# Substitutions in an antibody Fv against a Bacteroidota methyltransferase

The target was methyltransferase type 11 from Bacteroidota.

Target sequence, possibly a single domain: MKTVKIFKTNVRNYKDVANIVTSLLIIYPSYKINFDLADGDNILRIEANQCEIDTDQIMQYMVSIGYSCEGIE

Starting Fv, with heavy (HC) and light (LC) chains each numbered sequentially: VH: QVQLVQSGAEVKKPGASVKVSCKASGYTNPFLLTNWVRQATGQGLEWMGWIVPFNGRTGYAQKFQGRVTMTRNTSISTAYMELSSLRSEDTAVYYCARGGSPLSPFEFHYWGQGTTVTVSS VL: QSVLTQPPSVSAAPGQKVTISCSGSSSNIESYDVSWYQQLPGTAPKLLIYDDDKRPSGIPDRFSGSKSGTSATLGITGLQTGDEADYYCGTKLNSSTLEGVFGGGTKLTVL

The two are predicted to dock like this:
Amino acid sequence: MKTVKIFKTNVRNYKDVANIVTSLLIIYPSYKINFDLADGDNILRIEANQCEIDTDQIMQYMVSIGYSCEGIE
Amino acid sequence: QVQLVQSGAEVKKPGASVKVSCKASGYTNPFLLTNWVRQATGQGLEWMGWIVPFNGRTGYAQKFQGRVTMTRNTSISTAYMELSSLRSEDTAVYYCARGGSPLSPFEFHYWGQGTTVTVSS
Amino acid sequence: QSVLTQPPSVSAAPGQKVTISCSGSSSNIESYDVSWYQQLPGTAPKLLIYDDDKRPSGIPDRFSGSKSGTSATLGITGLQTGDEADYYCGTKLNSSTLEGVFGGGTKLTVL
Repeated sequence: MKTVKIFKTNVRNYKDVANIVTSLLIIYPSYKINFDLADGDNILRIEANQCEIDTDQIMQYMVSIGYSCEGIE
Repeated sequence: QVQLVQSGAEVKKPGASVKVSCKASGYTNPFLLTNWVRQATGQGLEWMGWIVPFNGRTGYAQKFQGRVTMTRNTSISTAYMELSSLRSEDTAVYYCARGGSPLSPFEFHYWGQGTTVTVSS
Repeated sequence: QSVLTQPPSVSAAPGQKVTISCSGSSSNIESYDVSWYQQLPGTAPKLLIYDDDKRPSGIPDRFSGSKSGTSATLGITGLQTGDEADYYCGTKLNSSTLEGVFGGGTKLTVL
């Protein structure tokens, strides 16, 4: 079973995306993590297979590294 | 302000193990890696590995694979480094270190005071 | 031998400028942020420069960092006798295991 969660963020550039994805994968190595910065909402998409996504921990992580993050699904 | 306080000096014989502790106080972020770095007398700094306090995941330098084990106890904000099968070449000061952000895991803003481990026969 | 190469020693007189180099490769220095550490005798290392060229609070601006290609440089101006220490560069090693690495260190003597 796939679970998908979508977050609006203030991440603005793809250098930051690469760093954020790398650091999140240290903590959650089984997640699939993508950003879409094209439309100005700066979307973080997380997909997990066979496990749940702890939305509150993802938001707490993003705040701890200096970004805003709120769930939109 | 983060402070890292390490356990006291150890004297060991070859073949033994040593376990060094590193207690964090002040602001703590469970996603910041705790790194271990050692330095033999008159030598440079040598990175050994990291542990994530949040979930206990570790990454070890290839040189120490099989001899090092890093653990943590989150309820007391303490990380541990255990090095087994000690040799005289393991005589060194062992430091714990942390970055200021999970994004920059190898920018060590905070250092413990160091723990001297002496391995002698 | 470290994959990051530093000169073993440098020296200069009080008040002068010195630079310390750190040579790596496209898989480390060119790709990742470089940090610099000062280690006074008998003490733990202290961060001087992070993110290639930024100073933590409390580090005077006579310490500077720069990076070009696969090489990083620590600059120290207005040398003082208290600057006599070992200096290390550090960065991320590009590997599947996500490792850190330090240069071999440079002993600065202030004569």

Every structure and every change in binding described here was predicted, and none was measured.

## CDR-H2 and the end of a target helix

The first step was HC V52W, at a valine in CDR-H2 that only grazed the helical target residues I26 and I27. The variant ranked worse than the starting design, which remained the incumbent, the best design so far. No reliable pose emerged, but tryptophan may have been too large for the space: a residue with little contact does not necessarily have room to grow.

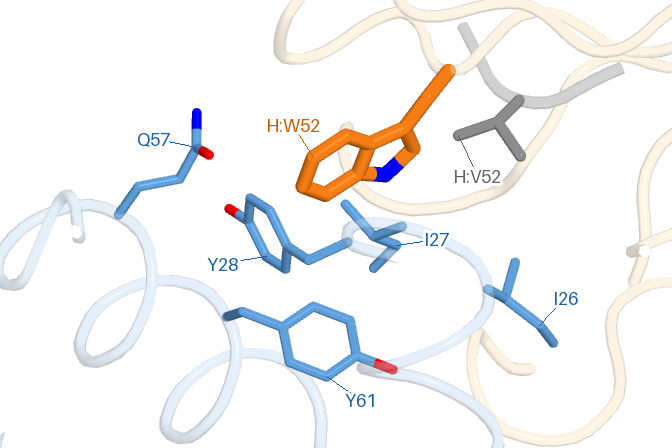
HC V52W near target I26, I27, Y28, Q57 and Y61, with the old side chain in gray, the new one in orange and target residues in blue. These views use one predicted model apiece and draw its polar contacts as dashes; only those that persist from model to model count as bonds in the text.

HC R57I replaced an arginine in the same loop that hydrogen-bonded to the backbone of target I26 and rested against target P29. This also ranked worse, and the complex could not be modelled with confidence. An isoleucine side chain is shorter and cannot donate a hydrogen bond, so lost reach and polarity were plausible costs.

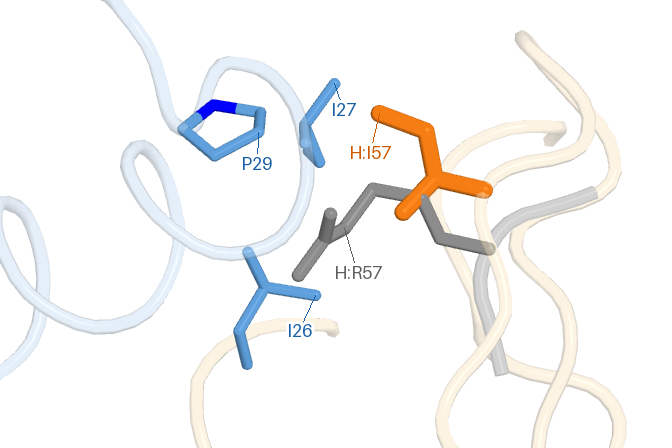
HC R57I beside target I26, I27 and P29.

## CDR-H3, CDR-H1 and the helical face

HC L103D put an aspartate in CDR-H3, where leucine had packed against target N19, I20 and I65. It ranked better and became the incumbent.

The aspartate kept the same neighbours, and the gains appeared elsewhere: HC L33 now packed against target I26, and LC D51 formed a salt bridge with target K15. A short, negatively charged side chain may have suited a surface bearing the polar N19 and, a helical turn away, the positive K15, letting the Fv settle differently.

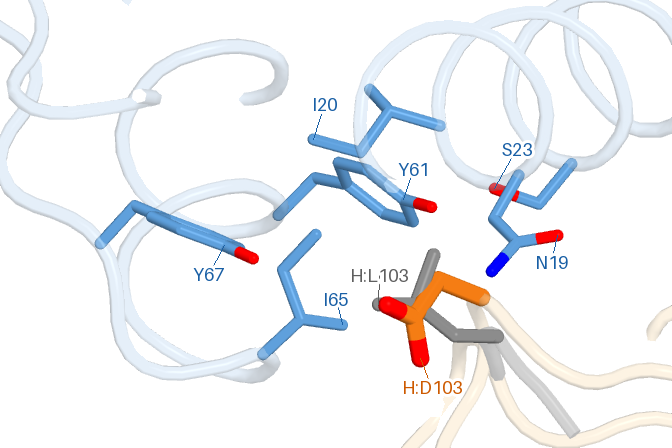
HC L103D among target N19, I20, S23, Y61, I65 and Y67.

In CDR-H1, HC N29I removed an asparagine that had hydrogen-bonded to target S64 in the starting design but only brushed it in the incumbent. The result ranked worse. Isoleucine did pack against S64, yet a hydrocarbon was probably a poorer partner than an amide for the serine's hydroxyl.

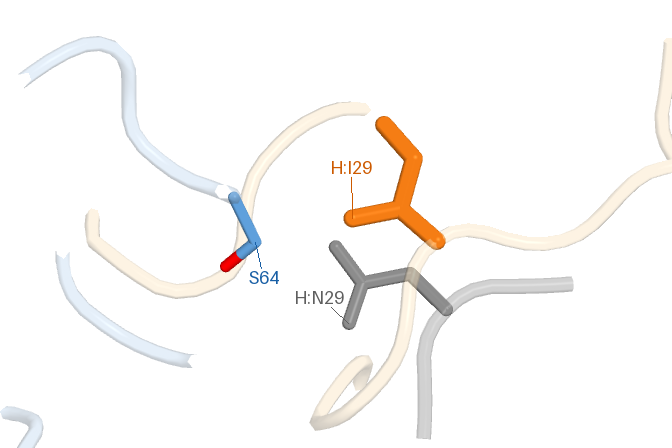
HC N29I next to target S64.

HC D103N exchanged the aspartate lying against target N19, I20 and I65 for its neutral amide. The asparagine variant ranked worse and had no dependable pose. Because the two side chains are almost the same size and shape, the comparison suggested that the carboxylate itself mattered, through its charge or its pattern of hydrogen bonding.

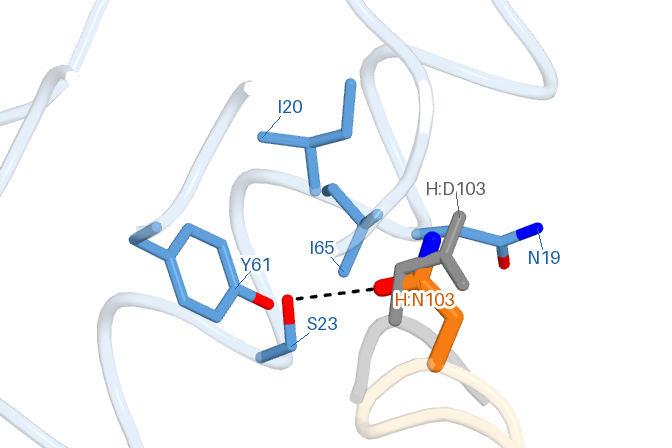
HC D103N with target N19, I20, S23, Y61 and I65.

The next step, HC L33F, enlarged the CDR-H1 leucine that packed against target I26. It ranked far worse than the incumbent. The placement of the Fv was too uncertain to read contacts from, but since both residues are hydrophobic, size and shape were the likely problem. A rigid ring may not have fitted where the leucine did.

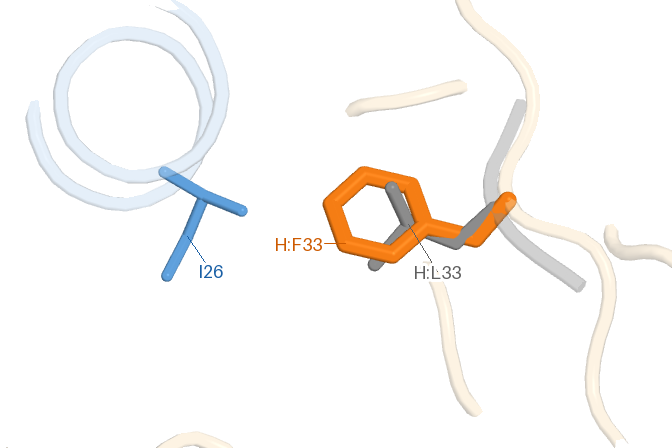
HC L33F beside target I26.

With HC D103Y, a tyrosine took over from the aspartate that contacted target N19, I20 and I65. This design ranked worse, and no trustworthy pose was obtained. Tyrosine retained a polar group but gave up the charge and added much bulk, and either change could have been responsible.

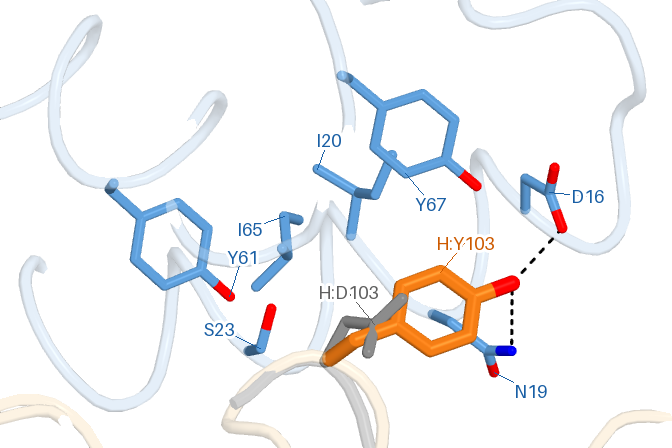
HC D103Y near target D16, N19, I20, S23, Y61, I65 and Y67.

HC D103F+F106L changed two CDR-H3 residues at once: the aspartate against target N19, I20 and I65, and a phenylalanine in marginal contact with target I26. Together they ranked far worse, leaving no reliable model of the complex. An uncharged ring at HC 103 may have been unfavorable, as the tyrosine result suggested, but the loss could not be divided between the two substitutions.

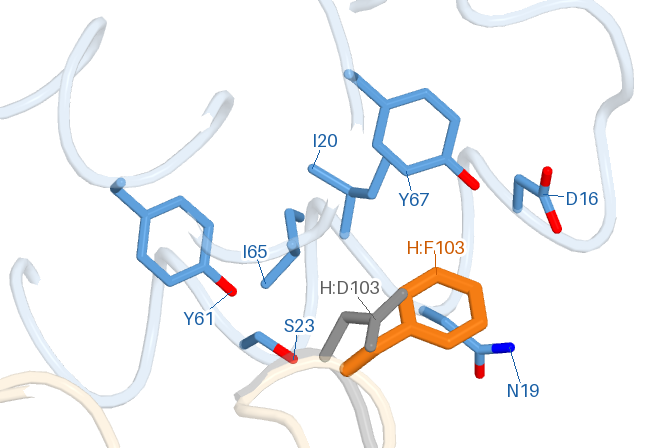
HC D103F near target D16, N19, I20, S23, Y61, I65 and Y67.

HC D103Q placed a longer, neutral amide where the aspartate met target N19, I20 and I65. Glutamine ranked worse too, with an uncertain pose, and aspartate stayed. Neither a neutral polar group nor a larger hydrophobic surface had matched it. The simplest inference was a preference for a short acid, although no salt bridge from HC D103 was seen.

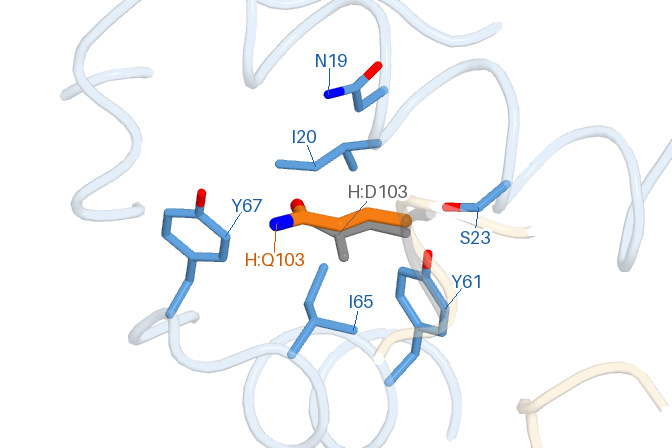
HC D103Q among target N19, I20, S23, Y61, I65 and Y67.

## The CDR-H2 tip around target I27

HC F54L trimmed a phenylalanine that lay against target I27 and Q57. The leucine variant ranked better and was carried forward together with HC D103.

Leucine kept the contact with Q57, while HC V52 now packed against I27. The smaller hydrophobic side chain may have allowed the loop to sit closer, so that the nearby valine took over a contact the ring had made.

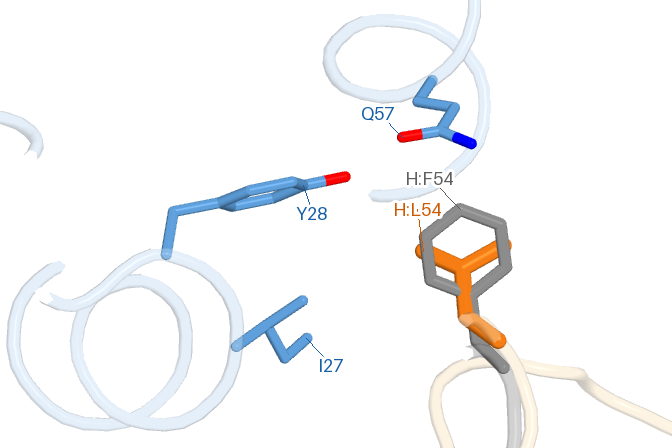
HC F54L with target I27, Y28 and Q57.

One position along, HC N55V replaced an asparagine that hydrogen-bonded to the backbone of target I27. Against the new incumbent, it ranked far worse.

Valine packed against I27, but its side chain could not supply the hydrogen bond. HC V52 also lost its packing on I27, and HC L54 its packing on target Q57. Backbone carbonyls at the end of a helix often lack partners within it, and the asparagine may have used one to anchor the whole loop.

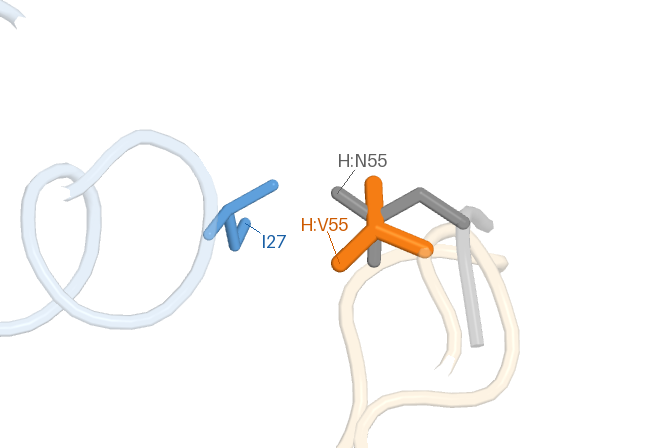
HC N55V beside target I27.

HC R57W put tryptophan in place of the arginine that bonded to the backbone of target I26 and leaned on target P29. This step ranked far worse as well.

The indole merely skimmed target I26, I27 and P29, and again HC V52 and L54 lost their packing on target I27 and Q57. Taken with HC R57I, this suggested that the site favored a long, flexible, polar side chain over either a branched or an aromatic one.

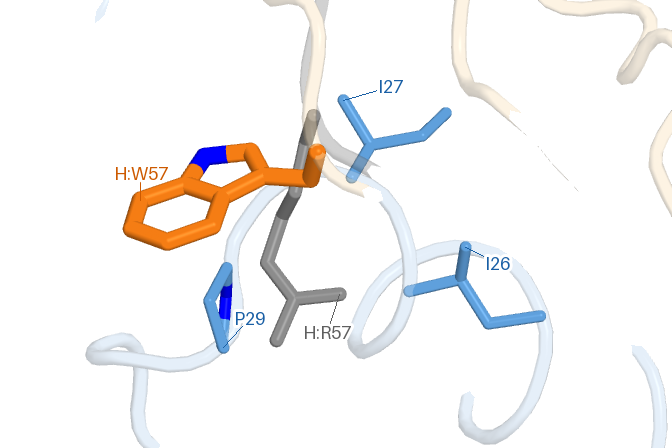
HC R57W near target I26, I27 and P29.

## CDR-H3 and the light chain

HC S101T+F106R altered two CDR-H3 residues on the fringe of the contact, a serine just reaching target I65 and a phenylalanine just reaching target I26. The pair ranked far worse and gave no credible pose.

Arginine may have brought a charge into hydrophobic surroundings, or the branched threonine may have disturbed the loop. Both steps that removed HC F106 ranked far worse, which hinted at a structural role, but neither changed it alone.

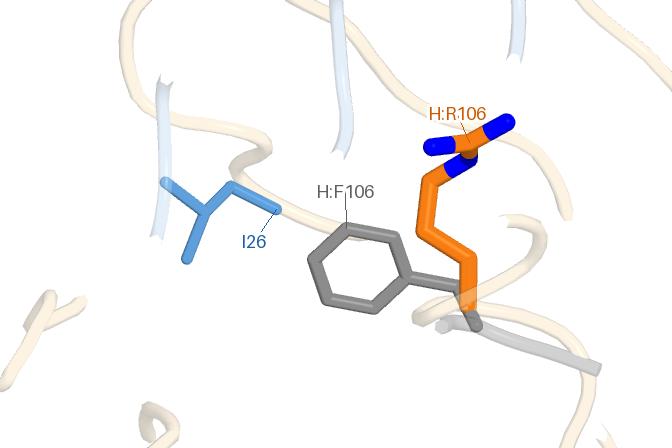
HC F106R next to target I26.

In CDR-L3, LC L98F enlarged a leucine that packed against target I26. Phenylalanine ranked better, and this design became the incumbent.

The ring kept I26 and also reached target T22 and L25, spanning adjacent turns of the helix. Broader packing was the likely benefit. The same exchange at HC L33, which also faced I26, had ranked far worse, so the room available apparently depended on the direction of approach.

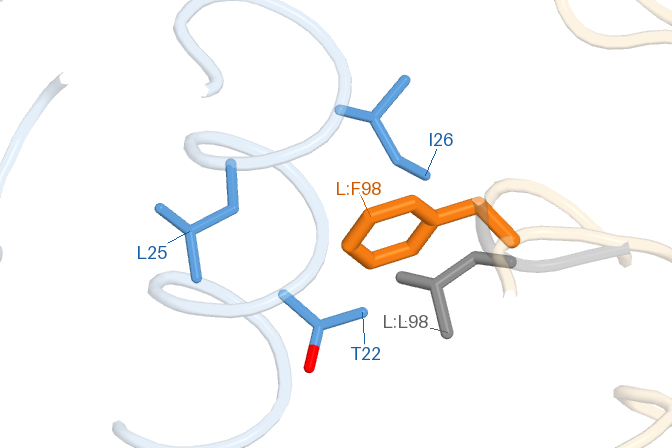
LC L98F with target T22, L25 and I26.

HC T34I + LC D51Y changed both chains. The CDR-H1 threonine had no stable contact with the target, whereas the CDR-L2 aspartate formed the salt bridge to target K15. The combination ranked better, and both substitutions were kept.

Neither new side chain touched the target consistently, so their contacts did not explain the gain, and neither could be credited separately. In the resulting model, target K15 paired with LC D33 of CDR-L1, which may have made the earlier salt bridge dispensable.

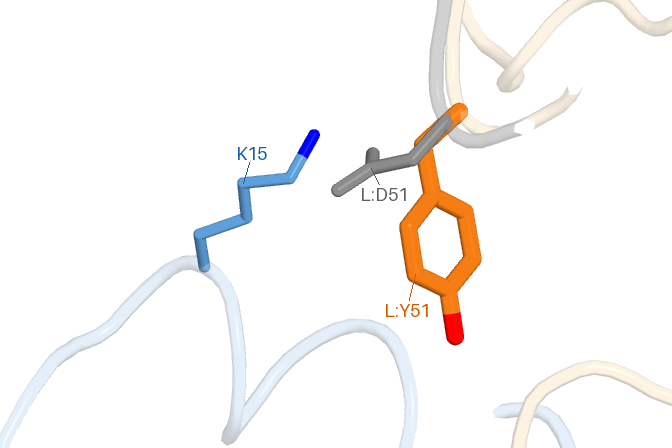
LC D51Y near target K15.

## Heavy-chain contacts with target I27 and Y61

HC V52F introduced a ring at the CDR-H2 valine, which by then packed against target I27. The variant ranked far worse.

Phenylalanine still contacted I27, but HC F31 lost its packing on that residue and HC N55 lost its hydrogen bond to the I27 backbone. New contacts formed at target S64, where HC F31 packed and HC N29 hydrogen-bonded to both side chain and backbone. The ring seemed to have shifted the heavy chain toward S64, and those gains did not compensate. As with tryptophan, excess bulk was the likely cause.

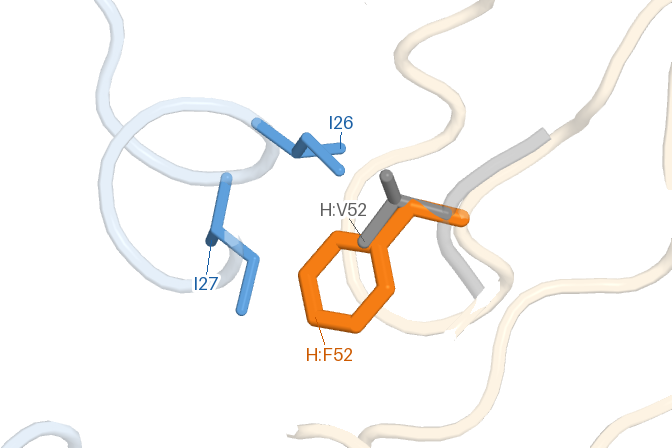
HC V52F beside target I26 and I27.

HC P102F replaced the CDR-H3 proline that sat against target Y61 and I65. It ranked worse, and the incumbent was retained.

The phenylalanine found no lasting contact with the target. Elsewhere, HC N29 hydrogen-bonded to target S64, and LC Y51 packed against target K15 and hydrogen-bonded to target D16. Proline probably offered both a compact surface for the helix and a restraint on the loop's backbone, which these additions could not replace.

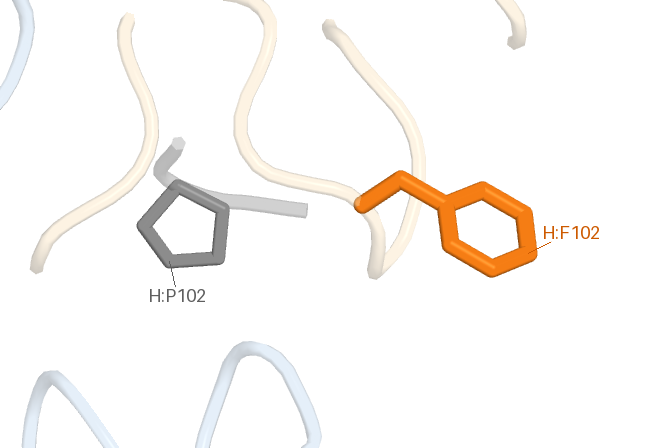
HC P102F, with the old binder laid onto the new pose and no target residue near enough to be drawn.

## The interface as a whole

The best design overall carried HC T34I+F54L+L103D and LC D51Y+L98F. It ranked far better than the starting design in predicted binding, and its interface was modelled with confidence.

Final sequence: VH: QVQLVQSGAEVKKPGASVKVSCKASGYTNPFLLINWVRQATGQGLEWMGWIVPLNGRTGYAQKFQGRVTMTRNTSISTAYMELSSLRSEDTAVYYCARGGSPDSPFEFHYWGQGTTVTVSS VL: QSVLTQPPSVSAAPGQKVTISCSGSSSNIESYDVSWYQQLPGTAPKLLIYYDDKRPSGIPDRFSGSKSGTSATLGITGLQTGDEADYYCGTKLNSSTFEGVFGGGTKLTVL

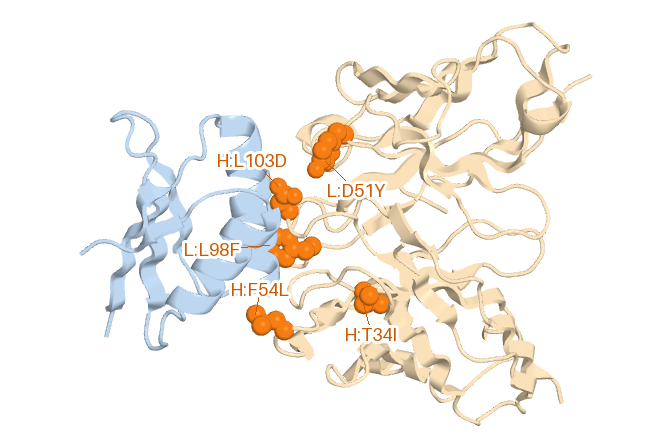
The whole final complex, with the target in pale blue, the binder in pale orange and the side chains that differ from the start as orange spheres.

The predictions favored closely fitted hydrophobic side chains around target I26 and I27. HC L33, HC W50 and LC F98 surrounded I26, with the light-chain ring extending to target T22 and L25. HC V52 and F31 met I27, and F31 also reached target Q60 and Y61. An aromatic ring was preferred at LC 98, whereas smaller aliphatic residues were preferred at HC 33, 52 and 54, the last of which lay against target Y28 and Q57 in the final model.

Around that patch, the predictions favored asparagine at HC 55 for its hydrogen bond to the backbone of target I27. They also favored arginine at HC 57, which still packed against target P29, although its bond to the I26 backbone was absent from the final model. CDR-H3 did best with proline at HC 102 against target Y61 and I65, and aspartate at HC 103 against target N19 and I65. Target K15 had an acidic partner in LC D33, a position that was never varied.

The changes to avoid, on these predictions, were rings at HC 33, 52 and 102, hydrophobic replacements at HC 29, 55 and 57, and neutral residues at HC 103. Replacing HC F106 also looked risky, though only on the evidence of paired substitutions. New contacts at the edge, such as those with target S64, did not make up for lost packing or hydrogen bonding at the centre.